# Reading a nanobody's interface with an HPr domain-containing protein

The target is an HPr domain-containing protein: MIERSFRMTDPQGMHARPASAVVKVAKGFSSDLTLIAEDSVSLKNMMKILSQGIQPGTAFTVQASGEDESAAIQAIADVLKNEGLAEEA

The starting binder is a nanobody, numbered sequentially along its chain: QLQLVESGGGLVQAGGSLRLSCTASGSTKYMGWFRQGPGKEREFVASIRWSGGRTYYADSVKGRFTISRDNAKNTLYLQMNSLKSEDTAVYYCAATRDDGDSEDEYHWGKGTRVTVSS

Predicted complex (target, then binder):
């Protein structure tokens, strides 16, 4: 299990369009991918991700656990950065 | 075991409206609607957090669809207005409980078909 921490930079926070992009990437991997914010929720579960209501400027953590955990967490970090959604804290 | 029973699908003309219902057999923490159009993957439509009633919508349905729930009846609704042919799909009710684990498992209904004709 490995983890990386981020800070939300999108002025609208985690909303449906970027959340969909993150979920799409997450589903490409067999690892368990966990978003740790108010609760701990799967990055493959869009309803739970949106319900966290992550505000601009707040921190959250991504955990990856599985055979492809290194590739998975890097892909999540990449989509977060490329979409301008978050930066590594 | 959580069971979800959907109803309200049917054939409707473009510009028309339908209301879908989904009754849950027990308590849930998050409920929502997904849909699968012909030849497409299942996609998110809308969700609601049962505590507090906070709602979320896909951009493609925002302003046209309204998700709501009746806590007393354990029933989720999707009011679909200004329907377009692109809204043609099987609509699935989905629910999750707070099990703590990061598993992807939703509890799913059997689906209800919505066909929008021009």
């Amino acid at each position: 299990m490995i983890e990386r921490s981020f800070r939300m930079t999108d002025p609208q926070g985690m909303h449906a369009r970027p959340a969909s992009a993150v979920v799409k990437v997450a589903k490409g991997f067999s690892s368990d991918l966990t978003l740790i914010a108010e609760d701990s929720v799967s990055l493959k579960n869009m309803m739970k991700i949106l319900s966290q209501g992550i505000q601009p400027g707040t921190a959250f953590t991504v955990q990856a656990s599985g055979e492809d955990e290194s590739a998975a967490i890097q892909a999540i970090a990449d989509v977060l950065k490329n979409e301008g959604l978050a930066e590594e804290a | 075991q959580l069971q979800l029973v959907e109803s309200g699908g049917g054939l409707v003309q473009a510009g028309g409206s339908l209301r879908l219902s989904c009754t849950a057999s027990g308590s849930t923490k998050y409920m929502g609607w997904f849909r699968q159009g012909p030849g497409k993957e299942r996609e998110f439509v809308a969700s609601i957090r049962w505590s507090g009633g906070r709602t979320y919508y896909a951009d493609s349905v925002k302003g046209r669809f309204t998700i709501s729930r009746d806590n007393a009846k354990n029933t989720l609704y999707l009011q679909m207005n200004s329907l377009k042919s692109e809204d043609t799909a099987v609509y699935y009710c989905a629910a999750t409980r707070d099990d703590g684990d990061s598993e992807d498992e939703y509890h799913w209904g059997k689906g209800t078909r919505v066909t929008v004709s021009s």

Every structure and effect described here comes from a computed prediction of the interface, not from measurement.

## CDR3 and the target's S42 and K44

The first variant carries D104K in CDR3, the binder's third binding loop, and the predicted effect is neutral. The aspartate hydrogen-bonds to target S42 and rests against target K44. Lysine gives up those contacts for a salt bridge with target D32, while bringing its positive charge close to that of K44. The gain and the costs may cancel, and the starting design remains the current lead.

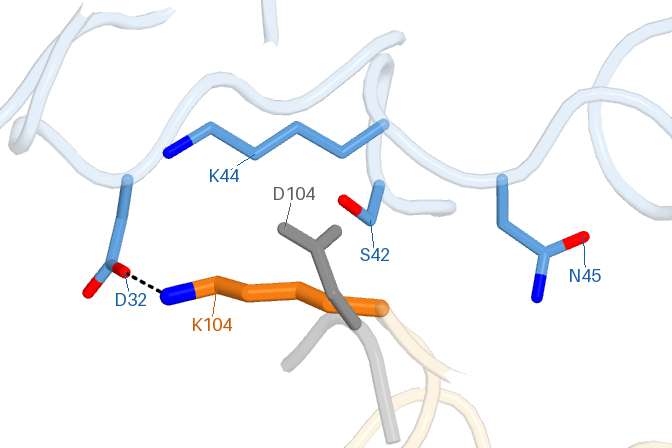
D104K is shown with target D32, S42, K44 and N45, with the old side chain in gray, the new one in orange and target residues in blue. Only one of the repeated predictions is pictured each time, with dashes for its possible hydrogen bonds; the description keeps to bonds found in a majority of the models.

D104G, at the same position, leaves the modelled interface about as good as before. Glycine only grazes target S42, K44 and N45, and binder Y106 loses its hydrogen bond to N45. The aspartate seems dispensable in this design, but the substitution offers no advantage and is not kept.

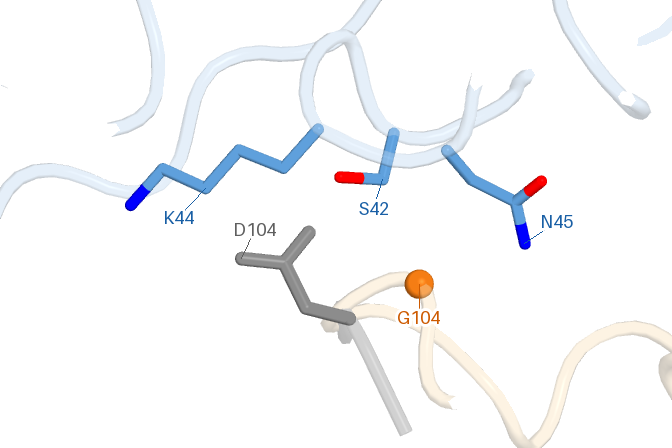
D104G is shown beside target S42, K44 and N45.

## The surface facing target M47

Together, G32K and S47E are predicted to destabilize the complex. Binder G32, just after CDR1, lightly touches target M47, and binder S47, just before CDR2, packs against it. The variant has no reliable pose, so its contacts cannot be read. Two long, charged side chains plausibly fit poorly around a hydrophobic methionine.

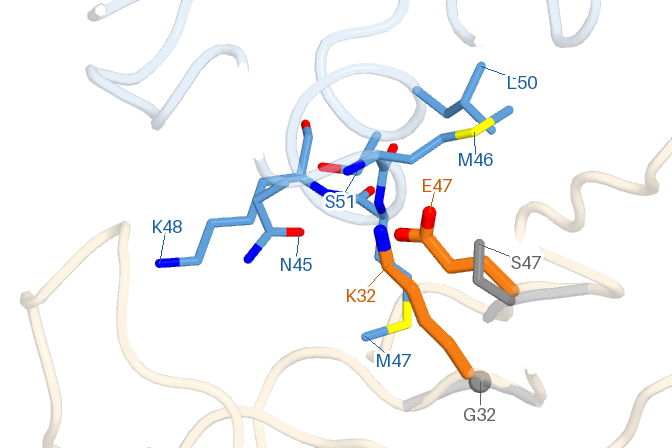
G32K and S47E are laid onto the earlier pose, near target M46, M47, K48 and S51.

The next variant combines G32N with S102G in CDR3 and is expected to hurt. Binder S102 has no consistent target contact to lose, and again the complex cannot be placed with confidence. Asparagine may crowd target M47, or the added glycine may loosen CDR3. Neither pair is carried forward.

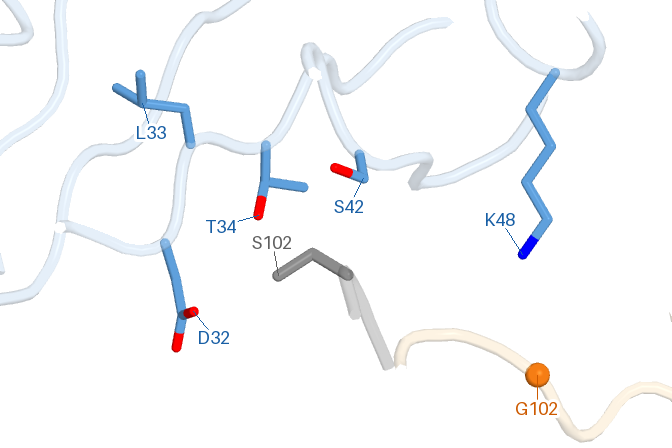
S102G is laid onto the earlier pose, near target D32, T34, S42 and K48.

## CDR1, CDR2 and the helix around target S51

With Y30F in CDR1 and R49F in CDR2, predicted stability is essentially unchanged. Binder Y30 lies against target K48 and S51 and hydrogen-bonds to S51. Phenylalanine lacks the hydroxyl and loses that bond, but keeps the packing and extends it to target M47. Binder R49 only brushes target E38, D39 and S51, and F49 finds no steady partner. The current lead stays as it is.

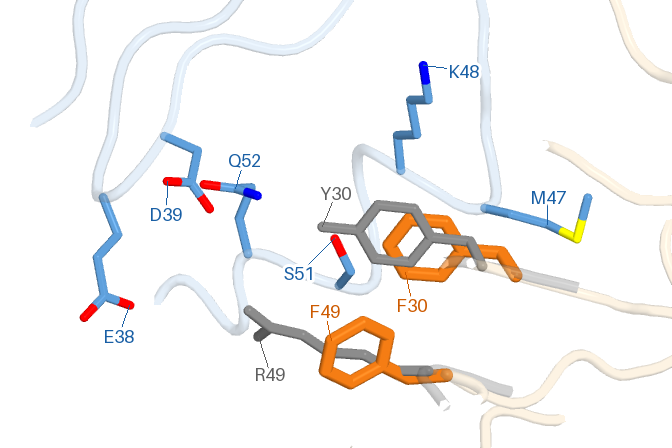
Y30F and R49F are shown with target E38, D39, M47, K48, S51 and Q52.

When R49F is paired with Y56N, at the far end of CDR2, the modelled interface improves. Binder Y56 packs against target L50 and S51 and hydrogen-bonds to the L50 backbone, whereas N56 keeps only the L50 packing in this model. F49 now settles against target S51, binder R54 gains packing on target S51 and G53, and binder Y30 reaches target M47.

Removing the bulky tyrosine may let its neighbours fit more closely around the helix, though Y56N is never tested alone. This variant becomes the current lead, with both substitutions kept.

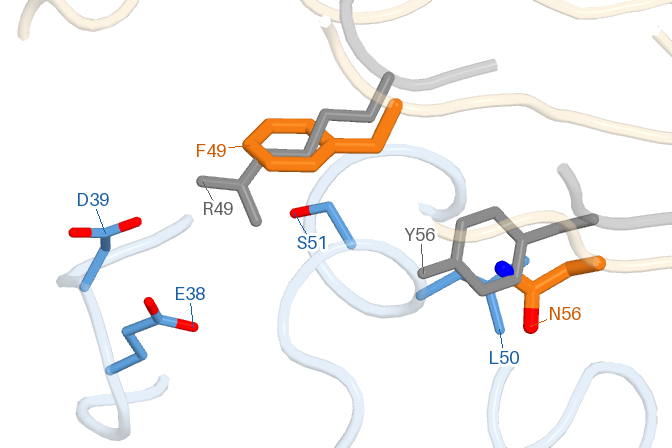
Y56N and R49F are shown with target E38, D39, L50 and S51.

Combining Y30N with D98S in CDR3 has a negative predicted effect. The ring of binder Y30 spans target M47, K48 and S51, while binder D98 scarcely reaches K48. No dependable pose emerges. Losing the broad aromatic surface, which phenylalanine preserves, is a reasonable explanation, but D98S may contribute.

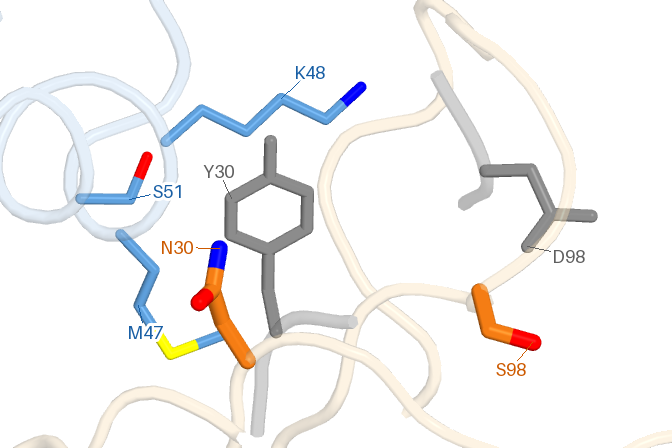
Y30N and D98S are shown with target M47, K48 and S51.

## The ends of the helix, from target N45 to G53

Y106M, near the end of CDR3, is expected to hurt. In the current lead, the tyrosine packs against target N45 and M47 and hydrogen-bonds to N45 and to the backbone of M46 and M47. Methionine retains the packing but none of these bonds. Binder A94 gains contact with M47 as binder Y30 loses it, and binder T96 loses a hydrogen bond to N45. Hydrophobic contact alone appears insufficient at this polar entrance to the helix.

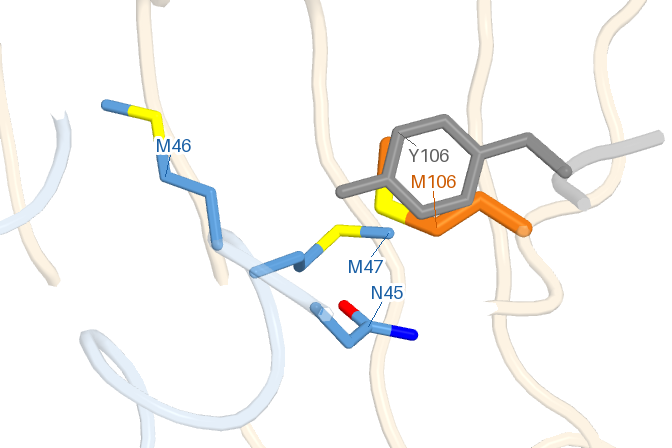
Y106M is shown with target N45, M46 and M47.

A variant with N56K and the CDR3 substitution R97D is predicted to destabilize the complex severely. Binder N56 rests on target L50, and binder R97 makes only glancing contact with target K48. Lysine may be poorly suited to the leucine's nonpolar surface, or the charge reversal may disturb CDR3. Without a trustworthy pose, both ideas remain conjecture.

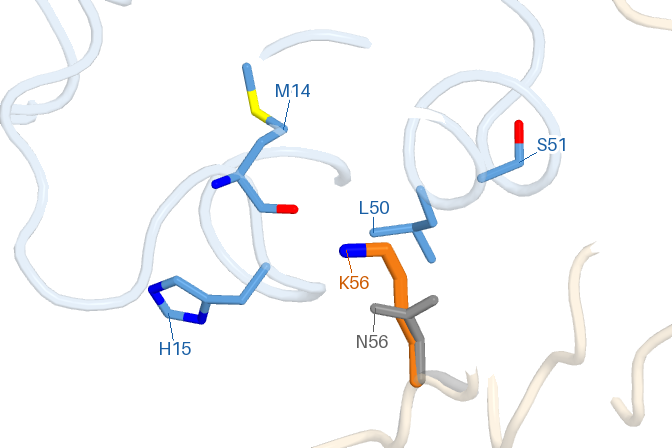
N56K is laid onto the earlier pose, near target M14, H15, L50 and S51.

With W50T and R54S, both in CDR2, the modelled interface deteriorates. Binder position 50 has no lasting target contact before or after. R54, however, hydrogen-bonds to the backbone of target S51 and lies along S51 and G53, and the short serine does neither. Binder T96 also loses its bond to target N45, and a new salt bridge from binder E41 to target K24 does not compensate. The lost arginine contacts are the likelier cause, although the tryptophan could support the loop's shape.

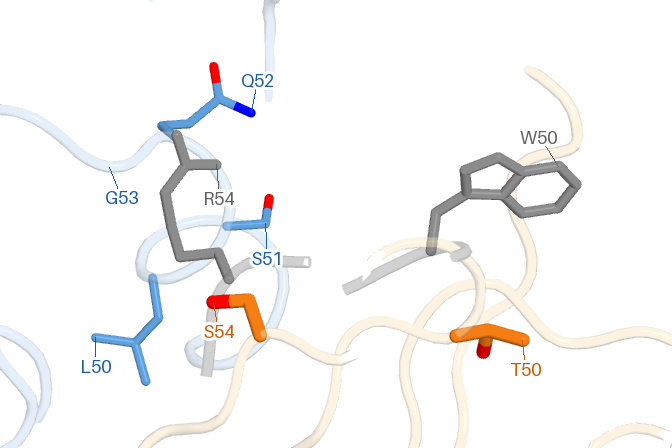
R54S and W50T are shown with target L50, S51, Q52 and G53.

For E103S with Y106L, both in CDR3, the predicted effect is strongly negative. Binder E103 packs against target S42 and sits near the like-charged target D32, so serine could ease repulsion at some cost in packing. Leucine, like methionine, cannot make the tyrosine's side-chain hydrogen bonds. That loss may matter again, but the pose is uncertain and the two substitutions cannot be separated.

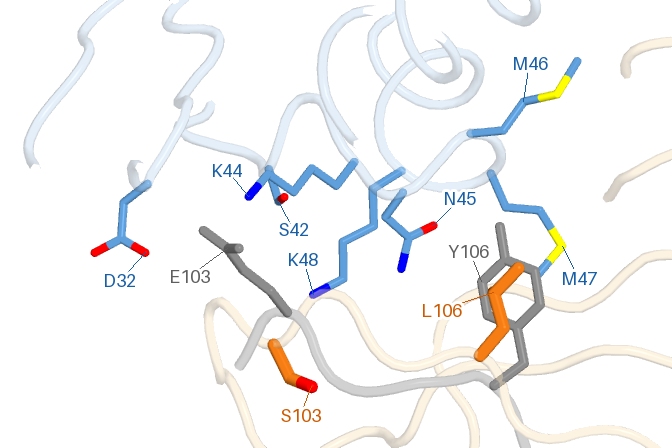
Y106L and E103S are shown with target residues including D32, S42, N45, M46 and M47.

Y106N, on its own, is predicted to stabilize the complex greatly. Asparagine keeps the hydrogen bond to target N45 and gives up the ring's other contacts. In CDR1, binder K29 gains a salt bridge with target D39, and binder Y30 gains a hydrogen bond to target Q52.

As with Y106M, binder A94 gains packing on target M47 and binder T96 loses its N45 bond, so those changes cannot explain the opposite outcomes. A compact polar residue may satisfy N45 while letting the rest of the binder seat better. Y106N joins R49F and Y56N in the current lead.

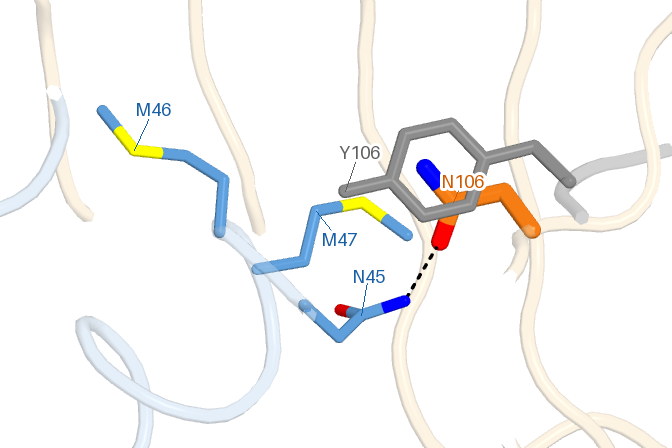
Y106N is shown with target N45, M46 and M47.

## CDR3 along the target's S40–S42 strand

The pairing of G32M with G100Y is expected to hurt badly. Binder G32 is still in slight contact with target M47, and the backbone of binder G100 hydrogen-bonds to target K48. The variant yields no credible pose. Glycine allows close approach and unusual backbone angles, so a large side chain could be disruptive at either site.

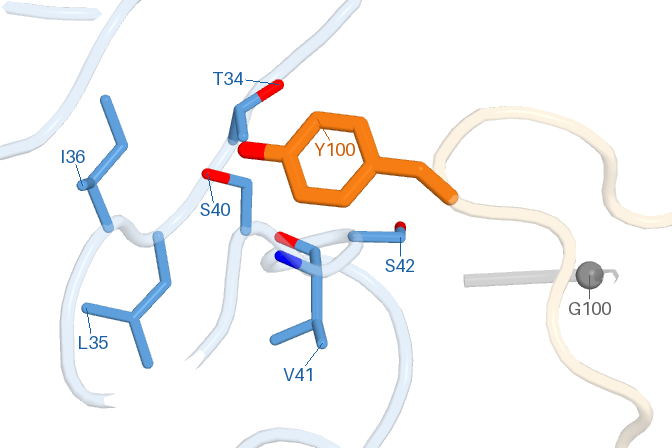
G100Y is laid onto the earlier pose, near target T34, I36, S40, V41 and S42.

With S102E and D104G, the modelled interface deteriorates sharply. In the current lead, binder D104 hydrogen-bonds to target S42, packs and forms a salt bridge with target K44, and bonds through its backbone to target N45. Glycine merely skims all three. E102 loses the serine's faint contacts with target S42 and K48, and the bonds from binder K29, Y30 and G100 to target D39, Q52 and K48, respectively, also disappear.

D104G is neutral in the starting design, so the aspartate may have become more important as its contacts grew. Alternatively, another negative charge may upset an already acidic loop. A substitution tolerated in one background needs reassessing in another.

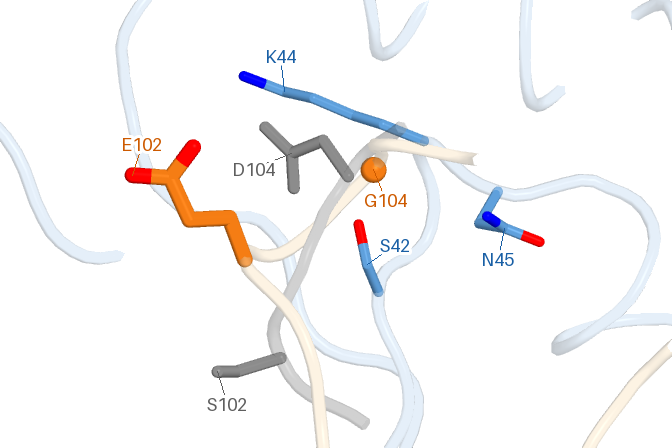
D104G and S102E are shown with target S42, K44 and N45.

G52S in CDR2, together with S102L, is expected to help. Binder position 52 makes no steady target contact as either residue. L102 exchanges the serine's marginal contacts for packing against target V41, a natural match between two aliphatic side chains. This is the visible explanation, though an indirect contribution from G52S cannot be excluded. Both substitutions enter the current lead.

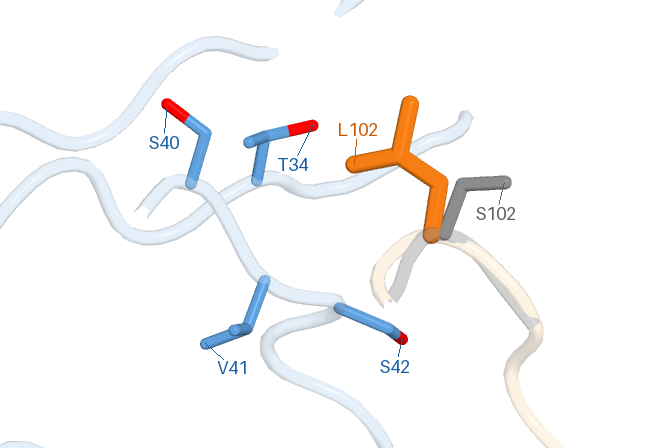
S102L is shown with target T34, S40, V41 and S42.

## CDR1 and its flank, facing target D39 and M47

K29R with G32Y has a strongly negative predicted effect. Binder R29 fails to keep the lysine's salt bridge with target D39, Y32 presses against target M47 and S51, and the pose shifts. Binder N106 and W108 gain contact with M47, but binder Y30 loses its M47 packing and its bond to target Q52, and binder F44 loses its packing on target M46. The new ring may act as a wedge, making local contacts while displacing others. The variant is set aside.

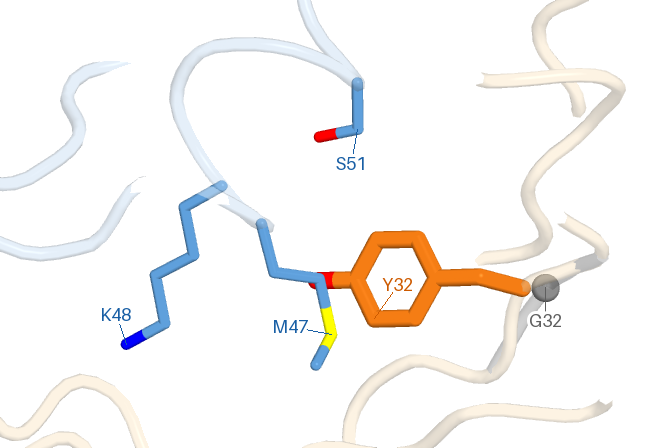
G32Y is shown with target M47, K48 and S51, with the old binder laid onto the new pose.

## The interface as a whole

The best design carries R49F, G52S, Y56N, S102L and Y106N. Its interface is modelled with confidence, and the complex is predicted to be much more stable than the starting one.

Its sequence is: QLQLVESGGGLVQAGGSLRLSCTASGSTKYMGWFRQGPGKEREFVASIFWSSGRTNYADSVKGRFTISRDNAKNTLYLQMNSLKSEDTAVYYCAATRDDGDLEDENHWGKGTRVTVSS

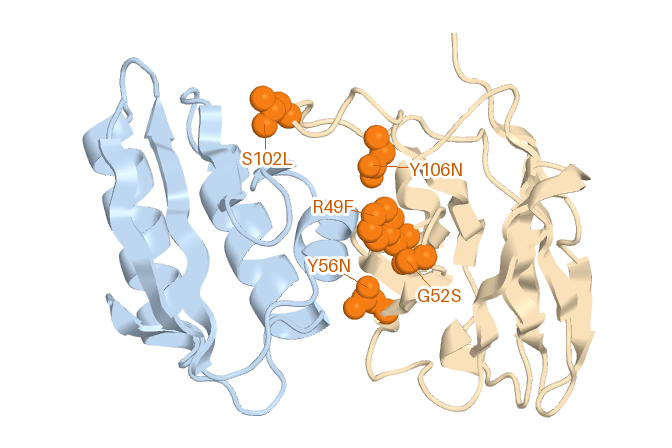
The whole final complex is shown with the target in pale blue, the binder in pale orange and the side chains that differ from the start as orange spheres.

The predictions favor a binder that closely covers the hydrophobic M46, M47 and L50 of the target helix. Binder Y30, F34 and F44 supply aromatic surface, while the smaller S47, N56 and A94 fill in around them. Of these, F34, F44 and A94 are never varied, so their roles rest on contacts alone. In CDR2, the favored combination is phenylalanine at 49, asparagine at 56 and a long arginine at 54, which in the final model reaches both target E38 and the S51 backbone.

Around that core, the models prefer a small hydrogen-bonding residue at binder position 106 for target N45, aspartate at 104 for target S42 and K44, and lysine at 29 for target D39. A hydrophobic side chain at binder position 102 appears to suit target V41, while the CDR3 backbone at G100, D101 and E103 hydrogen-bonds to target K48.

The predictions argue against a purely hydrophobic side chain at binder position 106. On the less direct evidence of paired substitutions, they also discourage enlarging G32 or G100, removing the ring at 30, shortening R54, and placing lysine at 56 or glutamate at 47 or 102.